Researcher: What is the starting design, and how does it sit? It is a nanobody against an Alcanivoracaceae acyltransferase, with both chains numbered sequentially.

Target: MTPFETYIIRFQRLLSRYRVVKLKVMGATIGSDVQIFRRPIVYHADNLSIGDKVSLNDNFWCNARGGVCIGDDTIIGPNVIIHSANHRYSEPGRLIREQGHTLREVDVGRNVWIGANVTILPGVHISDKVVIAAGAVVNKKIREPGIYAGVPAKKIKDL

Starting nanobody: QVQLVESGGGLVQAGGSLRLSCAASRSMSSFRLVGWYRQAPGKQRELVADISSRGEADYADSVKGRFTIARDNAKNTAYLQMNSLKPEDTAVYYCNAGYGAYLYTSLWGQGTQVTVSS

Folding the sequences together gives this model.
């Protein structure tokens, strides 16, 4: 590795540390050895908990209004979306924007790999040692280790 | 190492109530999700209710409005209050707790029989 490449890696690590500190200042609980890549967007960071040795790749988007926890050793690919709130919509005669929200927590376990462009919906709990294939939409609790894929995500293989 | 023990099952007439208990041998606060499943003869085991570490409960459609799940972390116990019981609720009820990959081997109790007579 050239001296120039070493410099770039150290600068990127400094930027990651800045992103971690910024989220902590916004109220998030974040463990040690966490990497946060470019352009994270977090709403209600004071309801976000991230364990140790987690990596969040580019464009992590998280609405933690209903509460979001991410367990130790979990790796999250780019463009992942985590929602913990839904608009209400069932009241006749009222606009959707006037009906408020339902809040449901999201828990991502330990040692999980979430692939690129995955969407995790409110109320989802993901067991430890799960792989979510790229592009999946997770709309139900995942209670067993395994590989999950598709829209909606379903178990396709044991680990 | 960790054990779950169910109790509170029995025979009850339709319209009656039972309260199931699930006692954990160690701190329940470490469980991210605690739940109740049931299995009737010749049927697959199905989820009845679960409750998260933050107290968020979710119910099967067949029991909504009749059953209530709760957890008491101080007593290391989870409860399932079953009201307005129907013969269709007859099953063995199992407690389940999960907190990670090592729960892939599943912490299940031995089950408690609930029988609802007409």
């Amino acid at each position: 590795m050239t001296p120039f490449e070493t410099y770039i890696i150290r600068f990127q690590r400094l930027l990651s540390r800045y992103r971690v500190v910024k989220l902590k200042v916004m109220g998030a609980t974040i463990g040690s050895d966490v990497q946060i890549f470019r352009r994270p967007i977090v709403y209600h960071a004071d309801n976000l908990s991230i364990g140790d040795k987690v990596s969040l790749n580019d464009n992590f988007w998280c609405n933690a209004r209903g509460g979001v926890c991410i367990g130790d050793d979990t790796i999250i690919g780019p463009n992942v979306i985590i929602h913990s709130a839904n608009h209400r919509y069932s009241e006749p005669g009222r606009l959707i924007r006037e009906q408020g929200h339902t809040l449901r927590e999201v828990d991502v376990g330990r040692n999980v790999w979430i692939g690129a462009n995955v969407t995790i919906l409110p109320g989802v709990h993901i067991s430890d040692k799960v792989v979510i294939a790229a592009g999946a939409v997770v709309n139900k609790k995942i209670r067993e280790p395994g590989i999950y894929a598709g829209v909606p995500a379903k178990k396709i293989k044991d680990l | 190492q960790v054990q779950l023990v169910e109790s509170g099952g029995g025979l009850v007439q339709a319209g009656g109530s039972l309260r199931l208990s699930c006692a954990a041998s160690r701190s329940m606060s470490s469980f991210r999700l605690v739940g109740w499943y049931r299995q009737a003869p010749g049927k697959q085991r199905e989820l009845v209710a679960d409750i998260s570490s933050r107290g968020e409960a979710d119910y099967a459609d067949s029991v909504k409005g009749r059953f209530t799940i709760a957890r008491d972390n101080a007593k290391n116990t989870a409860y399932l209050q079953m009201n307005s019981l129907k013969p269709e609720d007859t099953a063995v009820y199992y407690c389940n707790a999960g907190y990670g990959a090592y729960l892939y081997t599943s912490l299940w109790g031995q089950g408690t029989q609930v029988t609802v007579s007409s």

Modeller: CDR2 makes most of the contacts. Its Asp50 and Asp58 pair with the target's Lys141, and with Arg143 and Arg104 respectively, while its Ser52, Arg54 and Glu56 meet target Glu105. In CDR1, Arg32 pairs with target Asp107, and Leu33 rests on target His125 and Lys141. Every structure and binding effect here is computed, not measured, and may be mistaken.

Researcher: Would mutating the binder's aspartate 50 to leucine and tyrosine 104 to methionine beat the start?

Modeller: Probably not; it is predicted to fall short, with no reliable pose. Leucine cannot keep Asp50's salt bridges to target Lys141 and Arg143. That seems the likelier cause, since Tyr104 only grazes target Pro145.

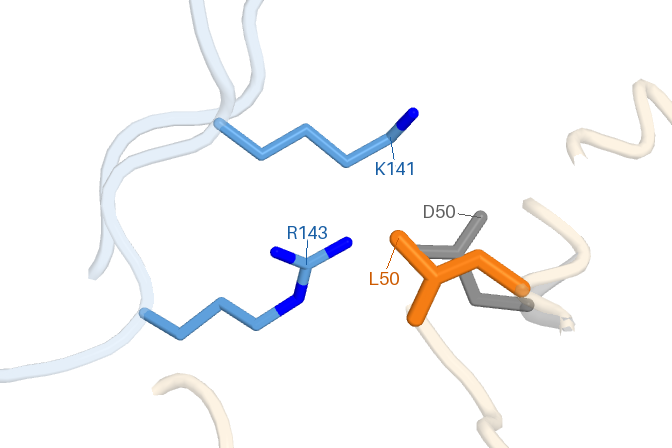
Aspartate 50 to leucine near target Lys141 and Arg143, with old side chains gray, new ones orange and target residues blue. In every panel, a dashed line is a polar contact in that particular model; only those that persist from model to model count as bonds in the text.

Researcher: Might arginine 54 to leucine, glutamate 56 to lysine and alanine 101 to tyrosine bind more poorly?

Modeller: Yes, poorer binding is expected, and the placement is uncertain. Leu54 cannot form a salt bridge to target Glu105, and Lys56 would put positive charge beside target Arg104. Neither can be separated from the added bulk in CDR3.

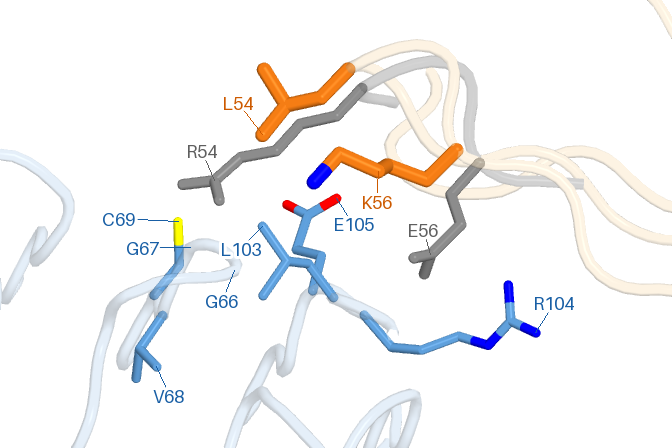
Arginine 54 to leucine and glutamate 56 to lysine, near target Arg104 and Glu105.

Researcher: Which way does affinity move with tyrosine 99 to lysine?

Modeller: Downward, in the prediction. This CDR3 tyrosine only brushes target Asp128, and the mutant has no dependable pose, so the contacts leave the drop unexplained.

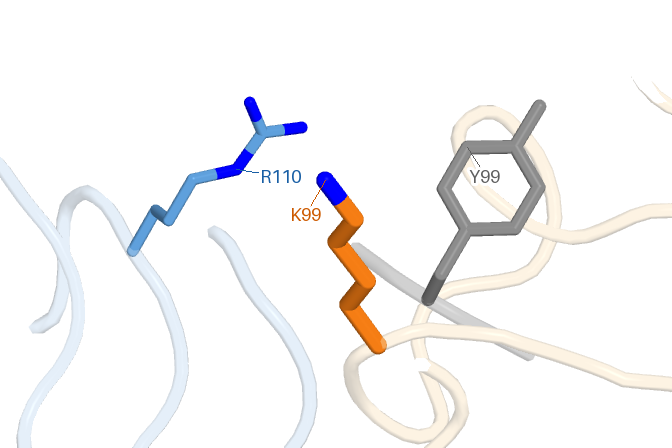
Tyrosine 99 to lysine, near target Arg110.

Researcher: Do alanine 57 to threonine and tyrosine 104 to glutamate raise, lower or preserve binding?

Modeller: They raise predicted binding, giving a new working design. Thr57's backbone hydrogen-bonds to target Arg104, whereas Glu104 makes no lasting contact and binder Leu33 leaves target Lys141. The new bond may help, but the mutations come together.

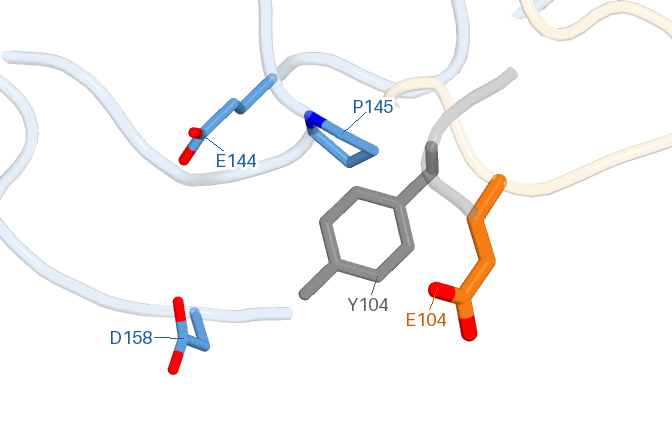
Tyrosine 104 to glutamate, near target Glu144, Pro145 and Asp158.

Researcher: How would you characterise tyrosine 99 to arginine?

Modeller: Severely impaired binding is predicted. In the working design Tyr99 rests against target Asp128. Arginine might seem suited to that acid, yet no convincing pose emerges.

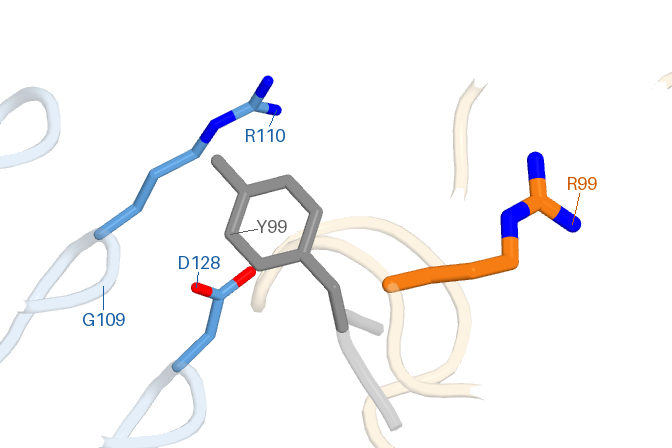
Tyrosine 99 to arginine, near target Arg110 and Asp128.

Researcher: Would tyrosine 99 to arginine together with tyrosine 102 to aspartate beat the working design?

Modeller: Most likely, yes, and both carry forward. The pose shifts, and Asp102 hydrogen-bonds to target Ser127, where tyrosine had no stable contact. Binder Arg32 and Ala101 settle on target His125, while Arg99 holds nothing steadily. Since arginine alone fares badly, the aspartate appears responsible, perhaps by anchoring CDR3.

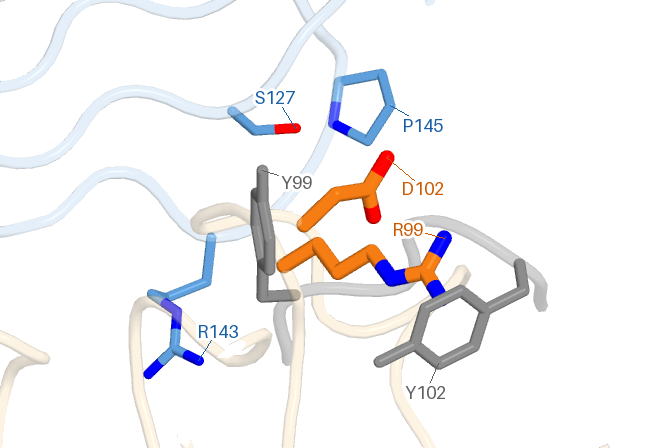
Tyrosine 99 to arginine and tyrosine 102 to aspartate, near target Ser127, Arg143 and Pro145.

Researcher: Might glutamate 56 to aspartate, threonine 57 to alanine and glutamate 104 to alanine weaken binding?

Modeller: No; this mutant should bind better, and becomes the working design. Glu56 sat near the like charge of target Glu105, whereas the shorter Asp56 forms a salt bridge with target Arg104. Binder Ser53 also gains a hydrogen bond to Glu105. The two alanines replace marginal contacts, so position 56 is the plausible, though unisolated, cause.

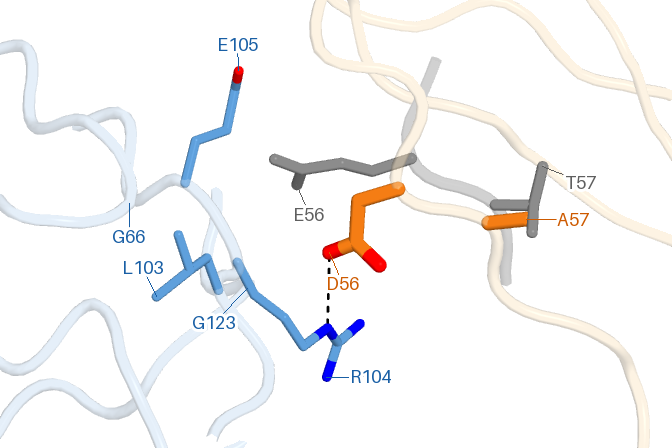
Glutamate 56 to aspartate and threonine 57 to alanine, near target Arg104 and Glu105.

Researcher: Where does affinity go with serine 53 to lysine and aspartate 58 to leucine?

Modeller: Sharply downward, by prediction, with no trustworthy pose. Ser53's hydrogen bond to target Glu105 is at stake, and leucine cannot replace Asp58's salt bridges to target Arg104 and Lys141.

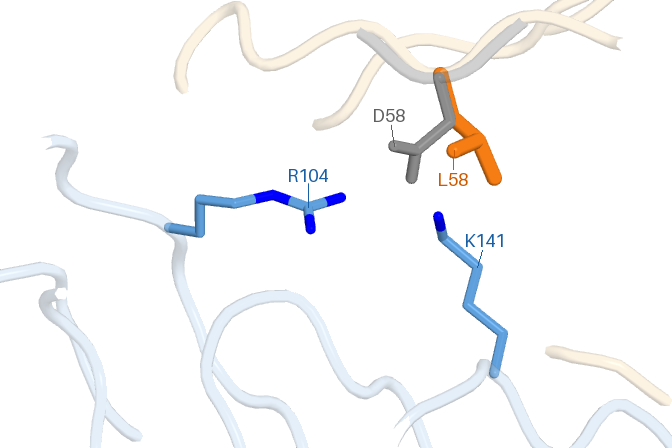
Aspartate 58 to leucine, near target Arg104 and Lys141.

Researcher: Do leucine 33 to arginine, serine 52 to threonine and leucine 103 to glycine raise, lower or preserve binding?

Modeller: They are expected to lower it greatly, and the pose is unresolved. Arg33 would bring positive charge to target Lys141, where leucine packed. Glycine removes the CDR3 side chain lying against target Arg143. Either could hurt; Ser52 has only faint contacts here.

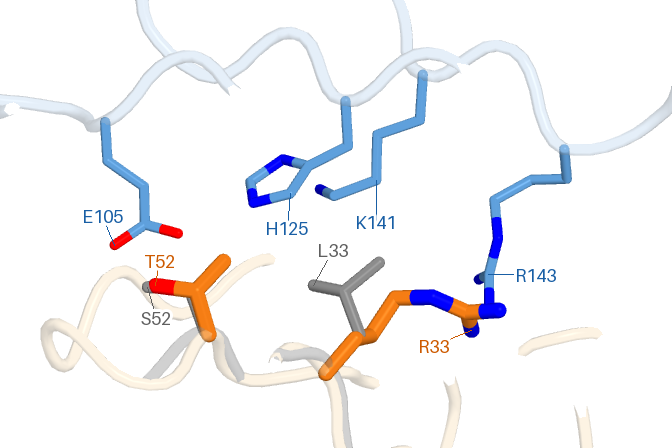
Leucine 33 to arginine and serine 52 to threonine, near target Glu105, His125 and Lys141.

Researcher: What is the outcome of aspartate 56 to asparagine?

Modeller: Improved predicted binding, so it is kept. Asn56 gives up the salt bridge but still packs against target Arg104, and hydrogen-bonds to target Glu105 and the backbone of target Leu103. Binder Ala57 gains a backbone bond to Arg104, though binder Arg32 and Ser53 lose their links to Glu105. An amide can donate hydrogen bonds where a carboxylate cannot, which probably suits this spot.

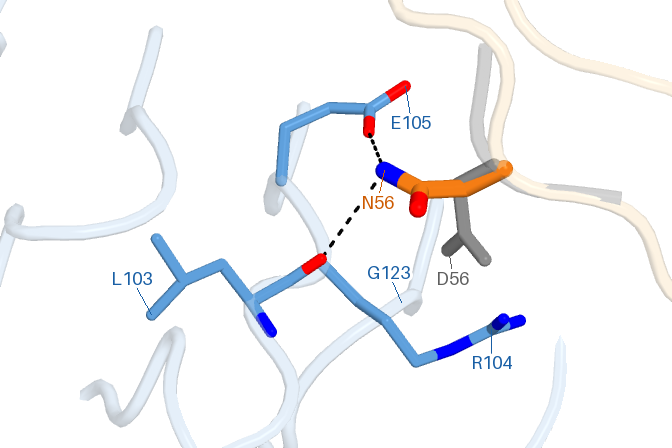
Aspartate 56 to asparagine, near target Leu103, Arg104 and Glu105.

Researcher: Would aspartate 50 to threonine with asparagine 96 to tyrosine outdo the working design?

Modeller: Probably not; it should fall far short, and no firm pose appears. Threonine lacks the charge to pair with target Lys141 and Arg143. Tyrosine might also crowd Arg143, which Asn96 only skims.

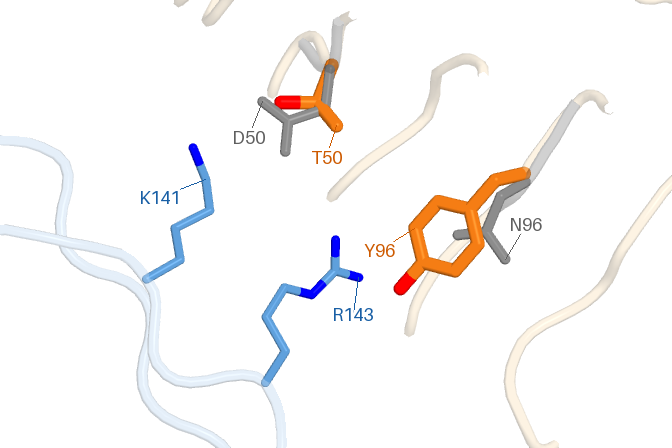
Aspartate 50 to threonine and asparagine 96 to tyrosine, near target Lys141 and Arg143.

Researcher: Might aspartate 50 to tyrosine, asparagine 56 to leucine and aspartate 58 to glutamate bind more poorly?

Modeller: Yes, much poorer binding is expected, with no settled pose. Glu58 keeps its charge, but Tyr50 cannot make salt bridges, and Leu56's side chain cannot hydrogen-bond. The blame cannot be divided.

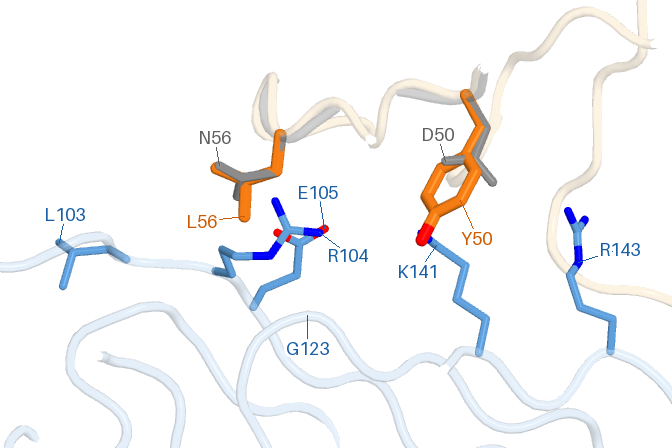
Aspartate 50 to tyrosine and asparagine 56 to leucine, near target Arg104, Glu105, Lys141 and Arg143.

Researcher: Which way does aspartate 58 to tyrosine move affinity?

Modeller: Steeply downward, as modelled. The salt bridges to target Arg104 and Lys141 give way to a glancing contact with Lys141. Binder Arg54 and Asn56 also lose hydrogen bonds to the target backbone, suggesting that this acid steadies the wider CDR2 contact.

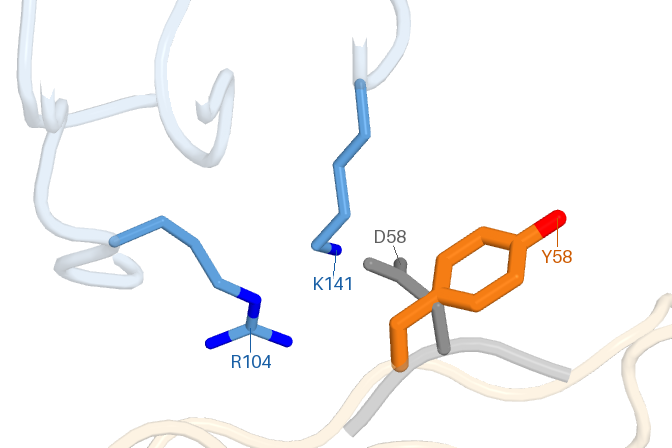
Aspartate 58 to tyrosine, near target Arg104 and Lys141.

Researcher: What do aspartate 50 to isoleucine and serine 52 to proline do to binding?

Modeller: They are predicted to lower it substantially, leaving no credible pose. Isoleucine offers target Lys141 and Arg143 no charge. Proline cannot keep Ser52's hydrogen bond to target Glu105 and may distort the loop.

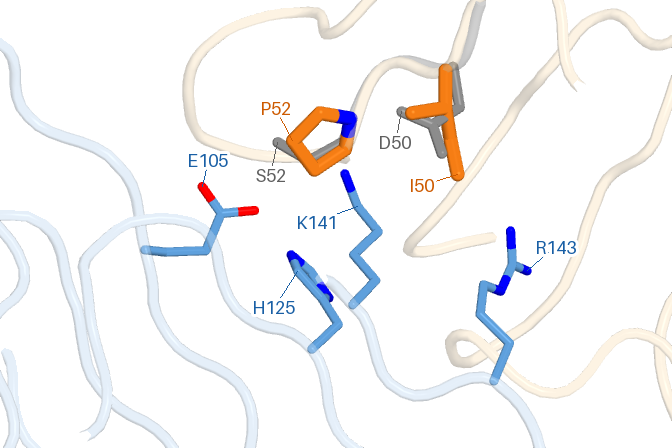
Aspartate 50 to isoleucine and serine 52 to proline, near target Glu105, Lys141 and Arg143.

Researcher: How would you characterise leucine 33 to valine, alanine 101 to glutamate and aspartate 102 to lysine?

Modeller: Heavily impaired binding is expected, and the placement is unclear. Ala101 nestles against target His125, Ile126 and Ser127, where glutamate may not fit. Lys102 replaces the acid bonding to Ser127, and valine has less reach toward target His125 and Lys141. Any could contribute.

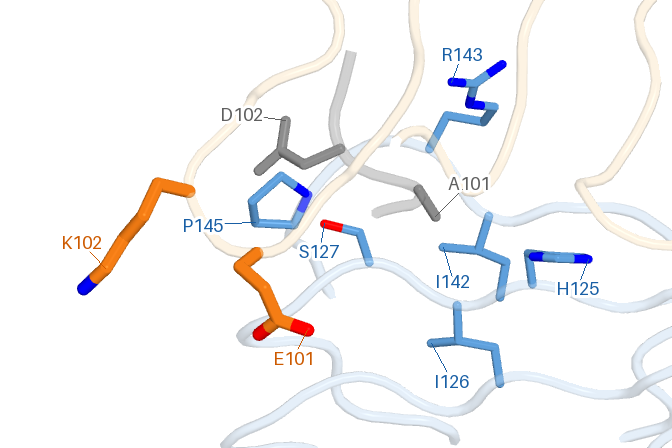
Alanine 101 to glutamate and aspartate 102 to lysine, near target His125, Ile126 and Ser127.

Researcher: Would leucine 103 to glycine alone beat the working design?

Modeller: Probably not; its predicted binding is far weaker. The binder's Leu103 packs against target Arg143 and shares a backbone hydrogen bond with it. With glycine both go, the pose shifts, and new salt bridges from binder Arg32 and Arg99 to target Asp128 do not compensate. The leucine probably holds the backbone in position.

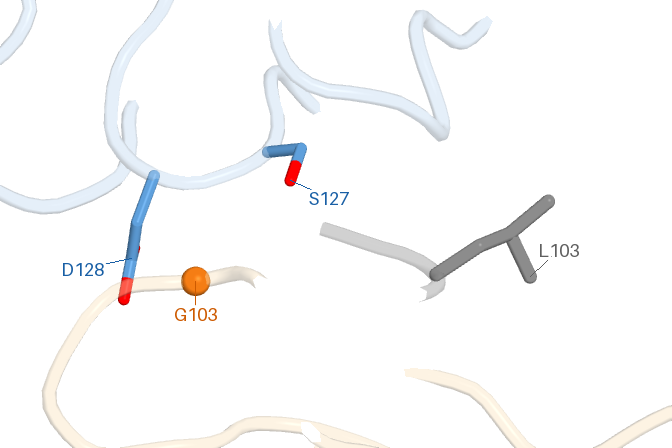
Leucine 103 to glycine, near target Ser127 and Asp128.

Researcher: Might asparagine 56 to aspartate with aspartate 102 to glycine bind more poorly?

Modeller: Yes, far poorer binding is expected. Asp56 regains its salt bridge to target Arg104 but loses the amide's hydrogen bonds, Gly102 lets go of target Ser127, and the pose moves. Reversing the earlier gain at 56 likely explains part, with the glycine adding to it.

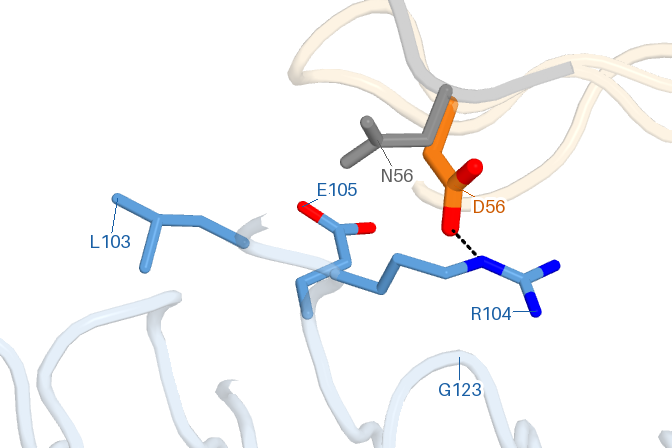
Asparagine 56 to aspartate, near target Leu103, Arg104 and Glu105.

Researcher: Where does affinity go with arginine 54 to lysine and leucine 103 to glutamate?

Modeller: Far downward, in the prediction. Lys54 stays against target Glu105 but loses arginine's hydrogen bond to the backbone of target Gly66. Glu103 scarcely reaches target Arg143 despite their opposite charges, and the pose shifts. Packing may matter more than charge there, though the mutations are not separated.

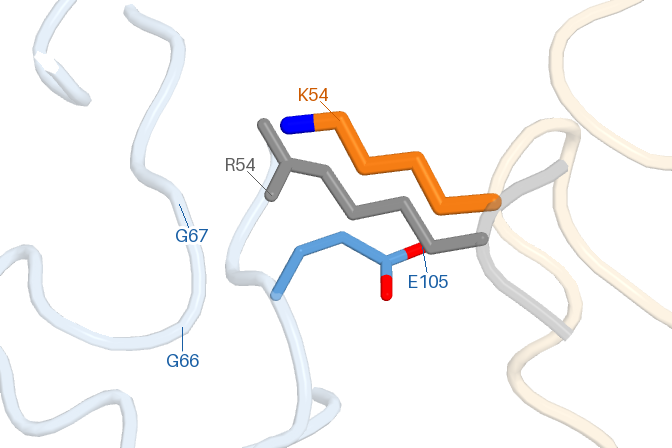
Arginine 54 to lysine, near target Gly66, Gly67 and Glu105.

Researcher: Which design is best overall?

Modeller: The one with Asn56, Arg99, Asp102 and Ala104. It is predicted to bind far better than the start, with a confidently modelled interface.

Final nanobody: QVQLVESGGGLVQAGGSLRLSCAASRSMSSFRLVGWYRQAPGKQRELVADISSRGNADYADSVKGRFTIARDNAKNTAYLQMNSLKPEDTAVYYCNAGRGADLATSLWGQGTQVTVSS

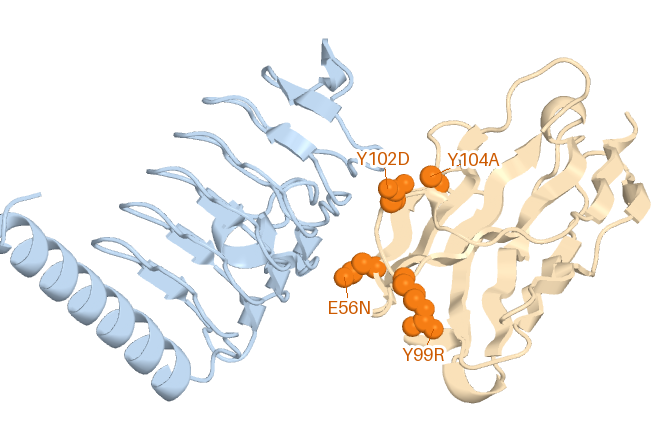
The final complex, with the target pale blue, the binder pale orange and side chains differing from the start as orange spheres.

Researcher: What does this target want from a binder?

Modeller: The predictions favor aspartates at binder positions 50 and 58, facing target Arg104, Lys141 and Arg143, and a neutral amide at 56 beside target Glu105. In CDR3 they favor aspartate at 102 for target Ser127 and leucine at 103 against target Arg143. Leu33, Ser52, Arg54 and the small Ala101 look worth keeping, although they are only changed in combination, as does Asp50.

They disfavor uncharged replacements for the CDR2 acids at 50 and 58, glycine at 103, and a positive residue at 99 without Asp102. An extra salt bridge is no guarantee of better predicted binding if it comes at the cost of packing and backbone hydrogen bonds.